# Antibody Fv design against a Streptomyces restriction endonuclease fold toxin-2 domain-containing protein

Target sequence: MVDGVRDTEGMAVEAKFVKRPGSTYRNLDDLENGDNFQEKVLHKKDEKELYKYKAAIEYPAHAGRLRGVEVATNDPDAVPYWDALLVAHGVNGYSRHVP

Starting Fv, with heavy (HC) and light (LC) chains each numbered sequentially: VH: QVQLVQSGAEVKKPGSSVKVSCKASGGDVSYFLISWVRQAPGQGLEWMGWILIINGSTNYAQKFQGRVIITADESSNTAYMELNSLKSEDTAVYYCAKINVTTDDDIDPDSDRNKDIWGQGTMVTVSS VL: DIVLTQTPLSLPVSLGDQASISCRSSQSVKTLSGVTLLHWYLQKPGQSPKLLIYKVSNRYSGVPDRFSGSGSGTDFTLKISRVEAEDLGVYFCSQADPVLRVTFGAGTKLELK

Folding the sequences together gives this model.
């Protein structure tokens, strides 16, 4: 799936597809208990990416045309992970499982 | 003004279930993360879980995992909490709340993300 | 889950007294981004909890200057410089963990002697 903007509701679509669903560090249990270096690096990368979307949504030149981000993933365990990060960092958006 | 309005008080028998509603209104509430919190008489506050209204995504407190089901109807901006296999110790006031959980540095108290909003509470009494 | 321990559980005062309430967490309450989501609520009889202090030390809109919050790491304090009658009730500390979980202390009842 290619990243893009879905203009019908002003949502940027960010694709986070993995080869082995359910085997990544992107889940609430690892977010809560993420003590190892690889998990921390992944979570920090995800936070930085969300700040880019927050800045884009808040940028005045977009004038409300970009209202939020939809994180599309083939990993159902990642849905609550992305939702928690979006809310915690004040980013309008949600995630969606796309089988 | 954004507000959370809950359904009315309920009296239930042990072994039954209860479903409490919480309607969010008065603003752009689509991205609200709604928590359910209960308080037994004379006791403290106990967080049960949250739901993101727009997609129905949930997270449950370990104590309530398997007994509580939190759902949402995005079209009506209403969250629901269903608690099963009721016992007398489940007698409590049940609140829905939008609690400030954001980590960003924006401390504007008037932003929708920073507002702290509680429903009026729903008394659930479990007795034989 | 993080445990918040409040002391004292009951705090009898006279109007005009300074009051101090402690909240200690079982582990650090900093989020992955380094923010401390430690809040203080006041609950009056028959009412839902009302936010007083958010993120350790920030007064919520409409909260008087006599309320202040402080702390770091695992130890946090709410102070009321001059207790007024409207300040009576039960005070709760709360925190969010890295997965947006919410935990509450057991409460401190501020009451007249």
């Amino acid at each position: 799936m290619v990243d893009g903007v879905r203009d019908t509701e002003g949502m940027a679509v960010e694709a986070k597809f993995v080869k082995r669903p359910g085997s990544t560090y992107r889940n609430l249990d690892d977010l809560e208990n993420g003590d190892n270096f690889q998990e921390k690096v992944l979570h920090k990368k995800d936070e930085k990416e969300l700040y880019k979307y927050k800045a884009a949504i808040e940028y005045p030149a977009h004038a409300g045309r970009l209202r939020g981000v939809e994180v599309a993933t083939n990993d159902p365990d990642a849905v609550p992970y992305w939702d928690a990060l979006l809310v915690a960092h004040g980013v309008n958006g949600y995630s969606r499982h796309v089988p | 003004q954004v507000q959370l309005v809950q359904s009315g008080a309920e009296v239930k028998k042990p072994g039954s279930s209860v479903k409490v509603s919480c309607k969010a209104s008065g603003g752009d509430v689509s991205y609200f993360l709604i928590s359910w919190v209960r308080q037994a008489p004379g006791q403290g506050l106990e967080w049960m879980g949250w739901i993101l209204i727009i997609n129905g995504s949930t997270n449950y407190a370990q104590k309530f995992q398997g007994r509580v089901i939190i759902t949402a109807d995005e079209s009506s901006n209403t969250a629901y909490m269903e608690l099963n296999s009721l016992k007398s110790e489940d007698t409590a006031v049940y609140y829905c709340a939008k609690i400030n959980v954001t980590t960003d540095d924006d401390i504007d108290p008037d932003s929708d993300r920073n507002k702290d909003i509680w429903g009026q509470g729903t008394m659930v009494t479990v007795s034989s | 889950d993080i445990v918040l321990t409040q002391t004292p559980l009951s705090l009898p005062v006279s109007l005009g007294d300074q009051a101090s309430i402690s909240c200690r967490s079982s582990q650090s309450v900093k989020t992955l981004s380094g923010v401390t989501l430690l809040h203080w609520y006041l609950q009056k009889p028959g009412q839902s909890p009302k936010l007083l202090i958010y993120k350790v030390s920030n007064r919520y809109s409409g909260v008087p200057d006599r309320f202040s919050g402080s702390g770091s790491g695992t130890d946090f304090t709410l102070k009321i410089s001059r207790v007024e009658a409207e300040d009576l009730g039960v005070y709760f500390c709360s925190q969010a963990d890295p997965v947006l979980r919410v935990t509450f202390g057991a409460g401190t009842k501020l009451e007249l002697k």

All structures and binding outcomes here are computed predictions, and none comes from an assay.

## Step 1: HC Y31F

HC Y31F was predicted to improve binding and became the incumbent. In CDR-H1, tyrosine had rested against target N92 and G93, while phenylalanine also reached M11 and R67. Removing the hydroxyl probably let the ring settle against their nonpolar portions.

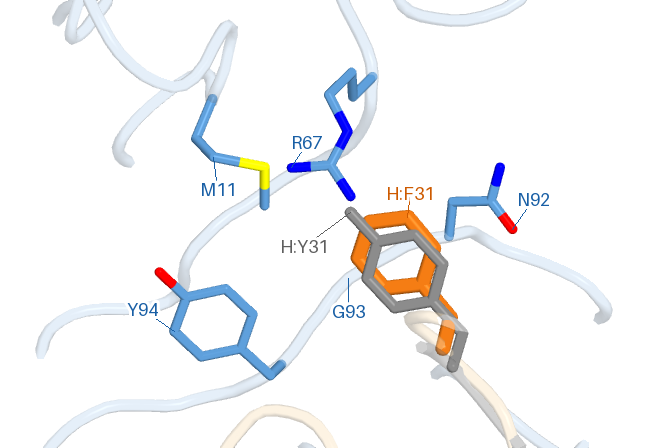
HC Y31F near target M11, R67, N92 and G93, with the old side chain gray, the new one orange and target residues blue. In every panel, a dashed line is a polar contact in that particular model; the text counts only contacts that most of the models share.

## Step 2: HC T103V + HC D104T + LC P98V

This combination was superior by the score and was carried forward. In CDR-H3, V103 kept the backbone hydrogen bond to target A88 and replaced threonine's side-chain bond with nonpolar contact at A88 and H89. HC T104 exchanged a salt bridge to target K54 for contact with H89. In CDR-L3, V98 met target L31 as proline had. No mutation can be credited individually.

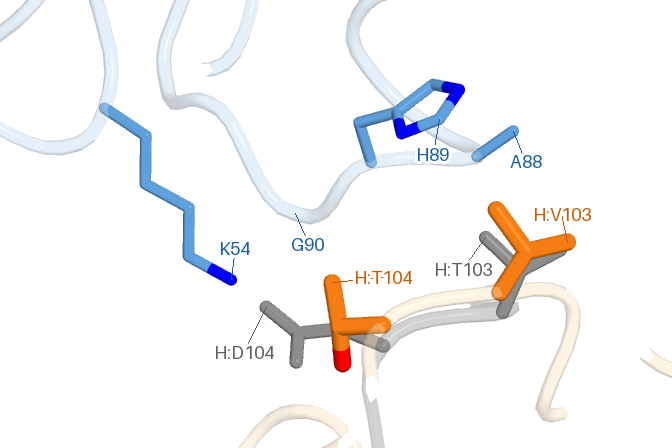
HC T103V + HC D104T beside target K54, A88 and H89.

## Step 3: LC S33H + LC V98K + LC L100V

These mutations made a poorer predicted binder and were dropped. In CDR-L1, H33 lost serine's backbone hydrogen bond to target E47. LC K98 still met target L31, but the shorter LC V100 kept only target A84 and lost V87, plausibly loosening a hydrophobic contact.

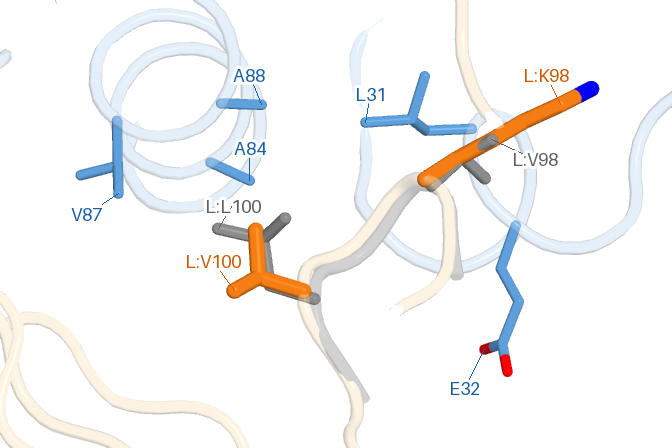
LC L100V + LC V98K near target L31, A84 and V87.

## Step 4: HC L52S + HC S57V

The pair came out behind in the prediction. In CDR-H2, leucine had lain against target D83 and Y94, whereas S52 only grazed D83. HC V57 touched target P80 but lacked the hydroxyl that had bonded to D83. Either loss could explain the decline.

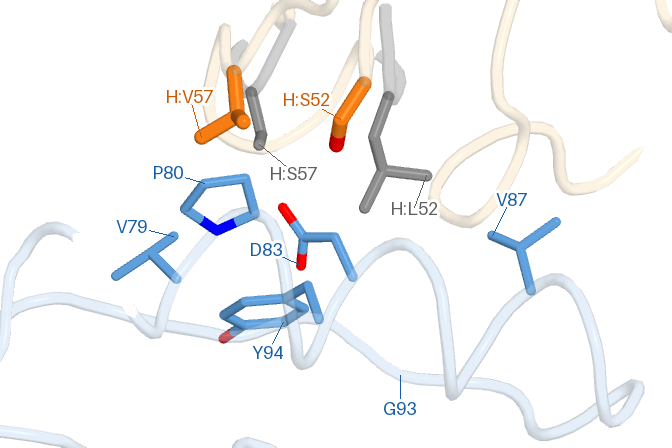
HC S57V + HC L52S near target P80, D83 and Y94.

## Step 5: HC S30G + HC T102H + LC L100G

This variant was far inferior by the score. HC G30 lost a hydrogen bond to target R67, and LC G100 gave up target A84 and V87. HC H102, like threonine, made only glancing contact. The glycines likely cost both interactions and loop rigidity.

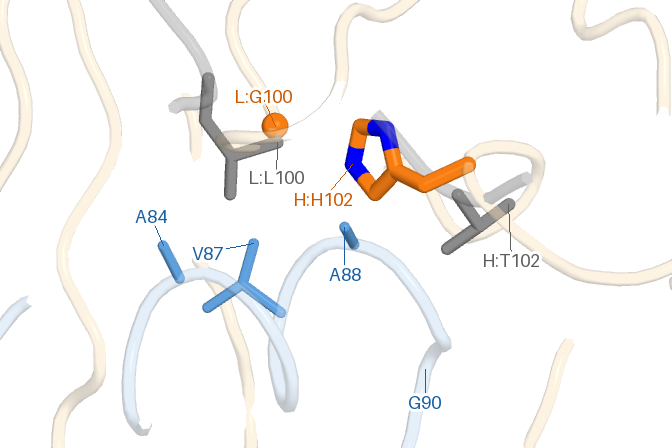
HC T102H + LC L100G near target A84, V87 and A88.

## Step 6: HC N55Y + HC T102S

Together these were predicted to impair binding. HC N55 had hydrogen-bonded to target D83 and the S95 backbone. Tyrosine lay along target Y94, S95 and R96 without those bonds, apparently a poor trade. HC position 102 remained marginal.

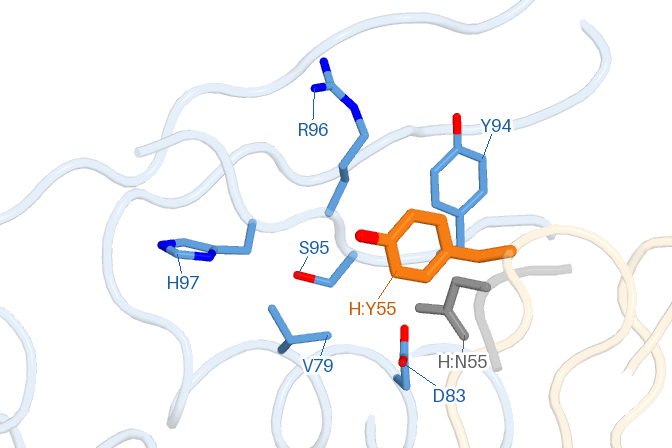
HC N55Y beside target D83, Y94, S95 and R96.

## Step 7: HC L33Y + HC I54L + HC R113S

This design was predicted to bind much more weakly. HC Y33 and L54 still met target V87 and Y94, respectively. HC S113 lost arginine's salt bridge to target E58 and its hydrogen bond to the G90 backbone. The binder also shifted, breaking the bond from HC N55 to target D83 and obscuring the cause.

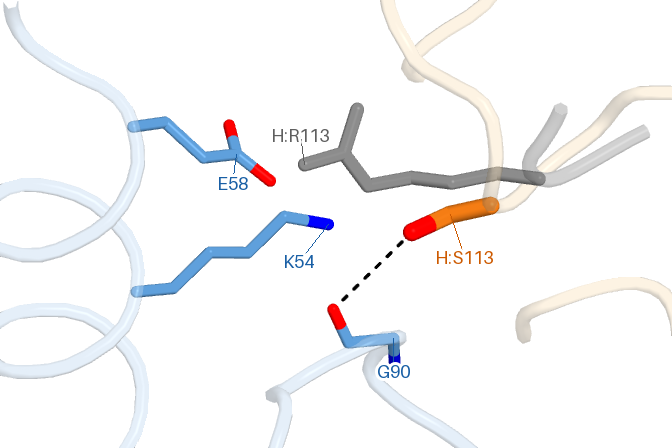
HC R113S near target K54, E58 and G90.

## Step 8: HC F31H + HC N55H

The double histidine variant was inferior by the score. HC H55 preserved asparagine's contacts. HC H31 gained a hydrogen bond to the target G93 backbone but lost M11 and R67, making the smaller, more polar ring there the likelier cause.

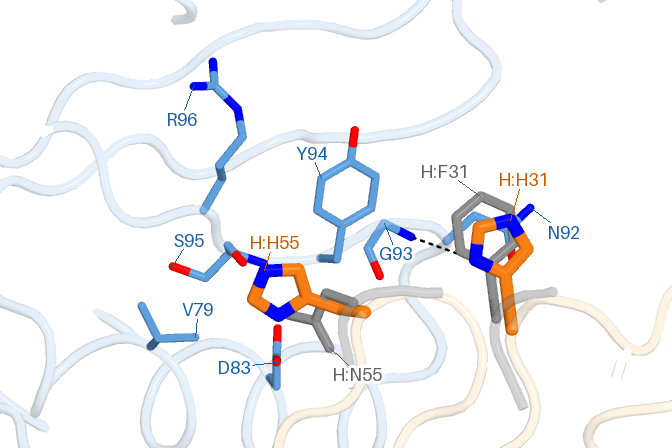
HC N55H + HC F31H near target D83, N92, G93 and S95.

## Step 9: HC V103T + HC R113N

Predicted binding was about unchanged, so the incumbent stayed. HC T103 kept the backbone bond to target A88 and traded nonpolar contact for another hydrogen bond. HC N113 still bonded to target G90, shedding both the E58 salt bridge and an unfavorable approach to K54. Those charge effects may have offset each other.

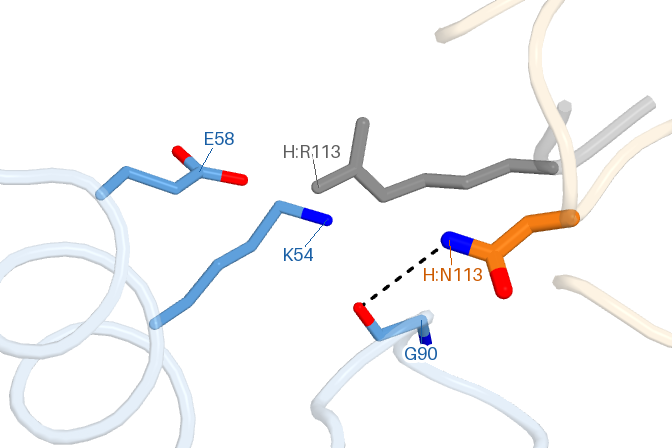
HC R113N near target K54, E58 and G90.

## Step 10: LC V99A

LC V99A came out level in the prediction and was not kept. Alanine retained target E32 but lost L28 and L31. Those contacts were either dispensable or offset by gains elsewhere, including a salt bridge from HC D106 to target K54.

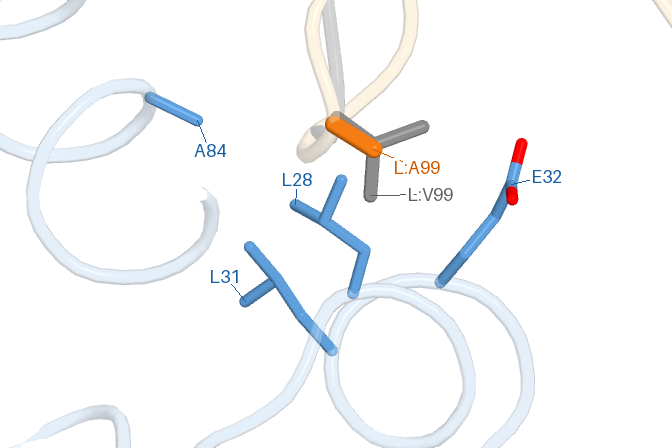
LC V99A beside target L28, L31 and E32.

## Step 11: HC F31R + HC V101I + LC R101H

This set roughly tied with the incumbent by the score and was not adopted. HC R31 lost target R67 and G93 but hydrogen-bonded to N92 and kept M11, perhaps through its long aliphatic stem. HC I101 lost valine's faint contacts, and LC H101 lost the salt bridge to target E32, with no evident net cost.

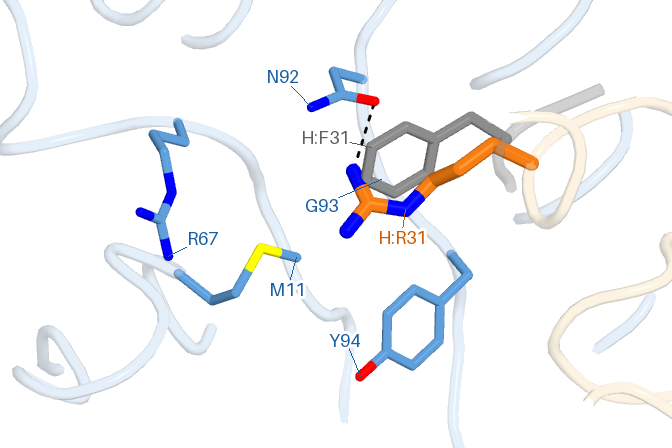
HC F31R near target M11, R67 and N92.

## Step 12: HC L52W + LC R101Y

The result was a poorer predicted binder. HC W52 added target V87 and G93 to leucine's contacts, but neighboring HC N55 lost its bonds to target D83 and S95, suggesting crowding. LC Y101 forfeited the salt bridge to target E32, a loss tolerated in step 11.

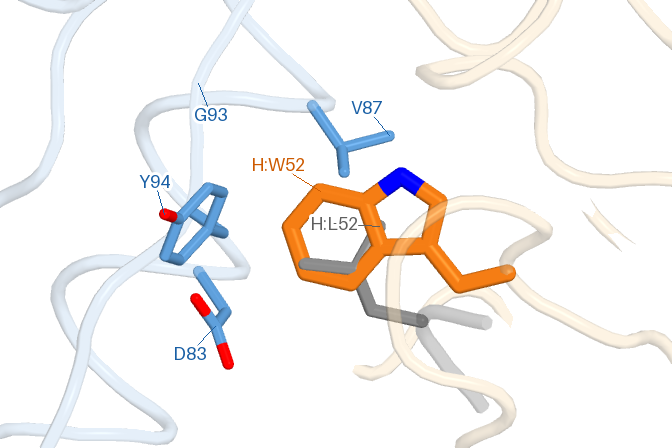
HC L52W against target D83, V87, G93 and Y94.

## Step 13: HC L33I + HC V101F + HC T104Y

The trio came out far behind in the prediction. HC I33 retained target V87, and HC F101 now leaned on it too. HC Y104 extended from target H89 to Y51 and K54, while HC V103 lost H89. These mostly expanded contacts do not explain so large a drop.

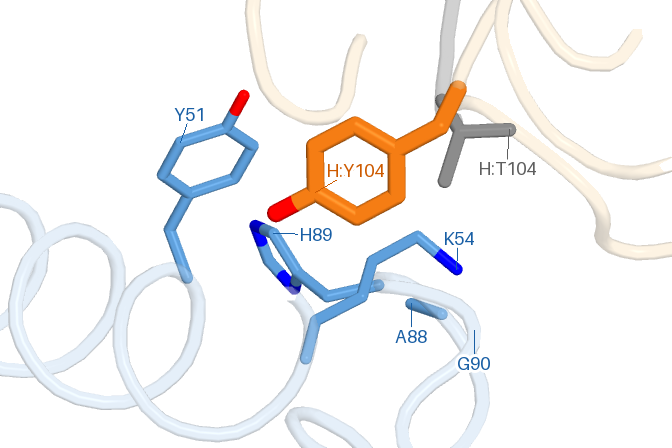
HC T104Y beside target Y51, K54 and H89.

## Step 14: HC T104D + HC I107V + LC V98P

This partial reversal of step 2 was predicted to bind more weakly. HC D104 regained the salt bridge to target K54 but left H89, and HC V103 lost side-chain contact with target A88. LC P98 still met target L31, and HC position 107 stayed out of steady contact. The restored salt bridge apparently could not offset the other changes.

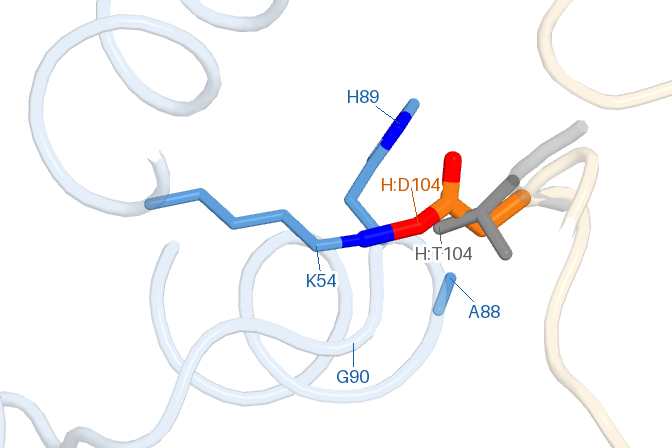
HC T104D near target K54, A88 and H89.

## Step 15: HC L52Q + LC V99Y

These mutations were predicted to impair binding. HC Q52 left target D83 and Y94 to bond with the G93 backbone. LC Y99 traded target L31 and E32 for P80 and hydrogen bonds to D29. Meanwhile, HC N55 and S57 lost their bonds to target D83, which probably outweighed the gains.

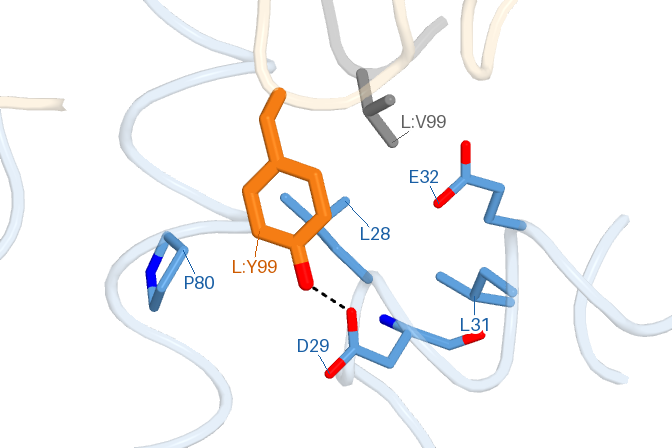
LC V99Y near target L28, D29 and P80.

## Step 16: HC L52N + LC V98Q

This pair came out ahead in the prediction and became the incumbent. HC N52 joined N55 and S57 in hydrogen-bonding to target D83, which leucine could only touch. Its length may suit that carboxylate better than serine's or glutamine's. LC Q98 kept target L31, bonded to its backbone and reached E32. Either mutation could have driven the gain.

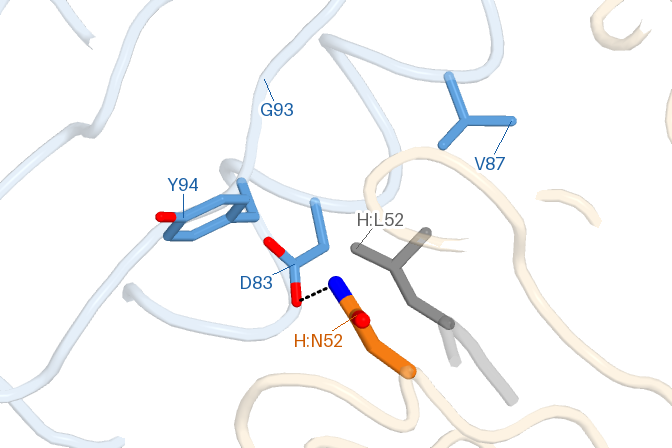
HC L52N near target D83 and Y94.

## Final design and target preferences

The best design carried HC Y31F + HC L52N + HC T103V + HC D104T + LC P98Q. It was a far better predicted binder than the start, with a confidently modelled interface.

Final sequence: VH: QVQLVQSGAEVKKPGSSVKVSCKASGGDVSFFLISWVRQAPGQGLEWMGWINIINGSTNYAQKFQGRVIITADESSNTAYMELNSLKSEDTAVYYCAKINVTVTDDIDPDSDRNKDIWGQGTMVTVSS VL: DIVLTQTPLSLPVSLGDQASISCRSSQSVKTLSGVTLLHWYLQKPGQSPKLLIYKVSNRYSGVPDRFSGSGSGTDFTLKISRVEAEDLGVYFCSQADQVLRVTFGAGTKLELK

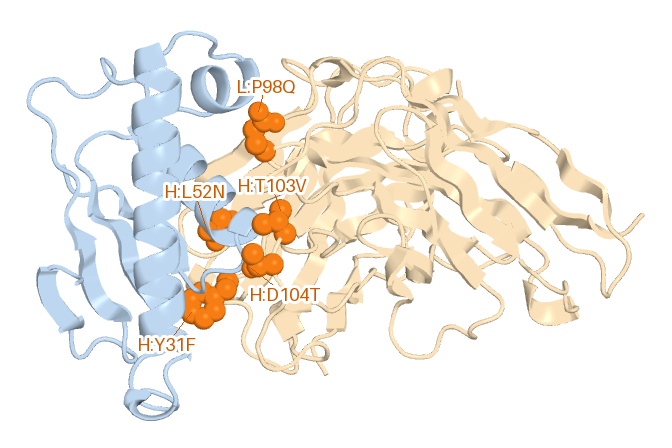
The final complex, with the target pale blue, the binder pale orange and side chains differing from the start as orange spheres.

The predictions favored compact hydrogen-bond donors around target D83: asparagine at HC 52 and 55, and serine at HC 57. They also favored phenylalanine at HC 31 against target M11, R67 and N92, the only improvement isolated to a single mutation.

Along target A84 to H89, they favored leucine at LC 100, a backbone hydrogen bond from HC 103 to A88, and neutral threonine over aspartate at HC 104. Glutamine at LC 98 appeared to suit target L31 and E32. These preferences came from combined mutations and are less certain, as is the apparent tolerance for losing the salt bridges from HC R113 and LC R101.

The predictions argued against shortening LC L100, adding bulky aromatics at HC 52, 55 or 104, and above all disturbing the hydrogen bonds to target D83, since every design that lost any of them ranked lower.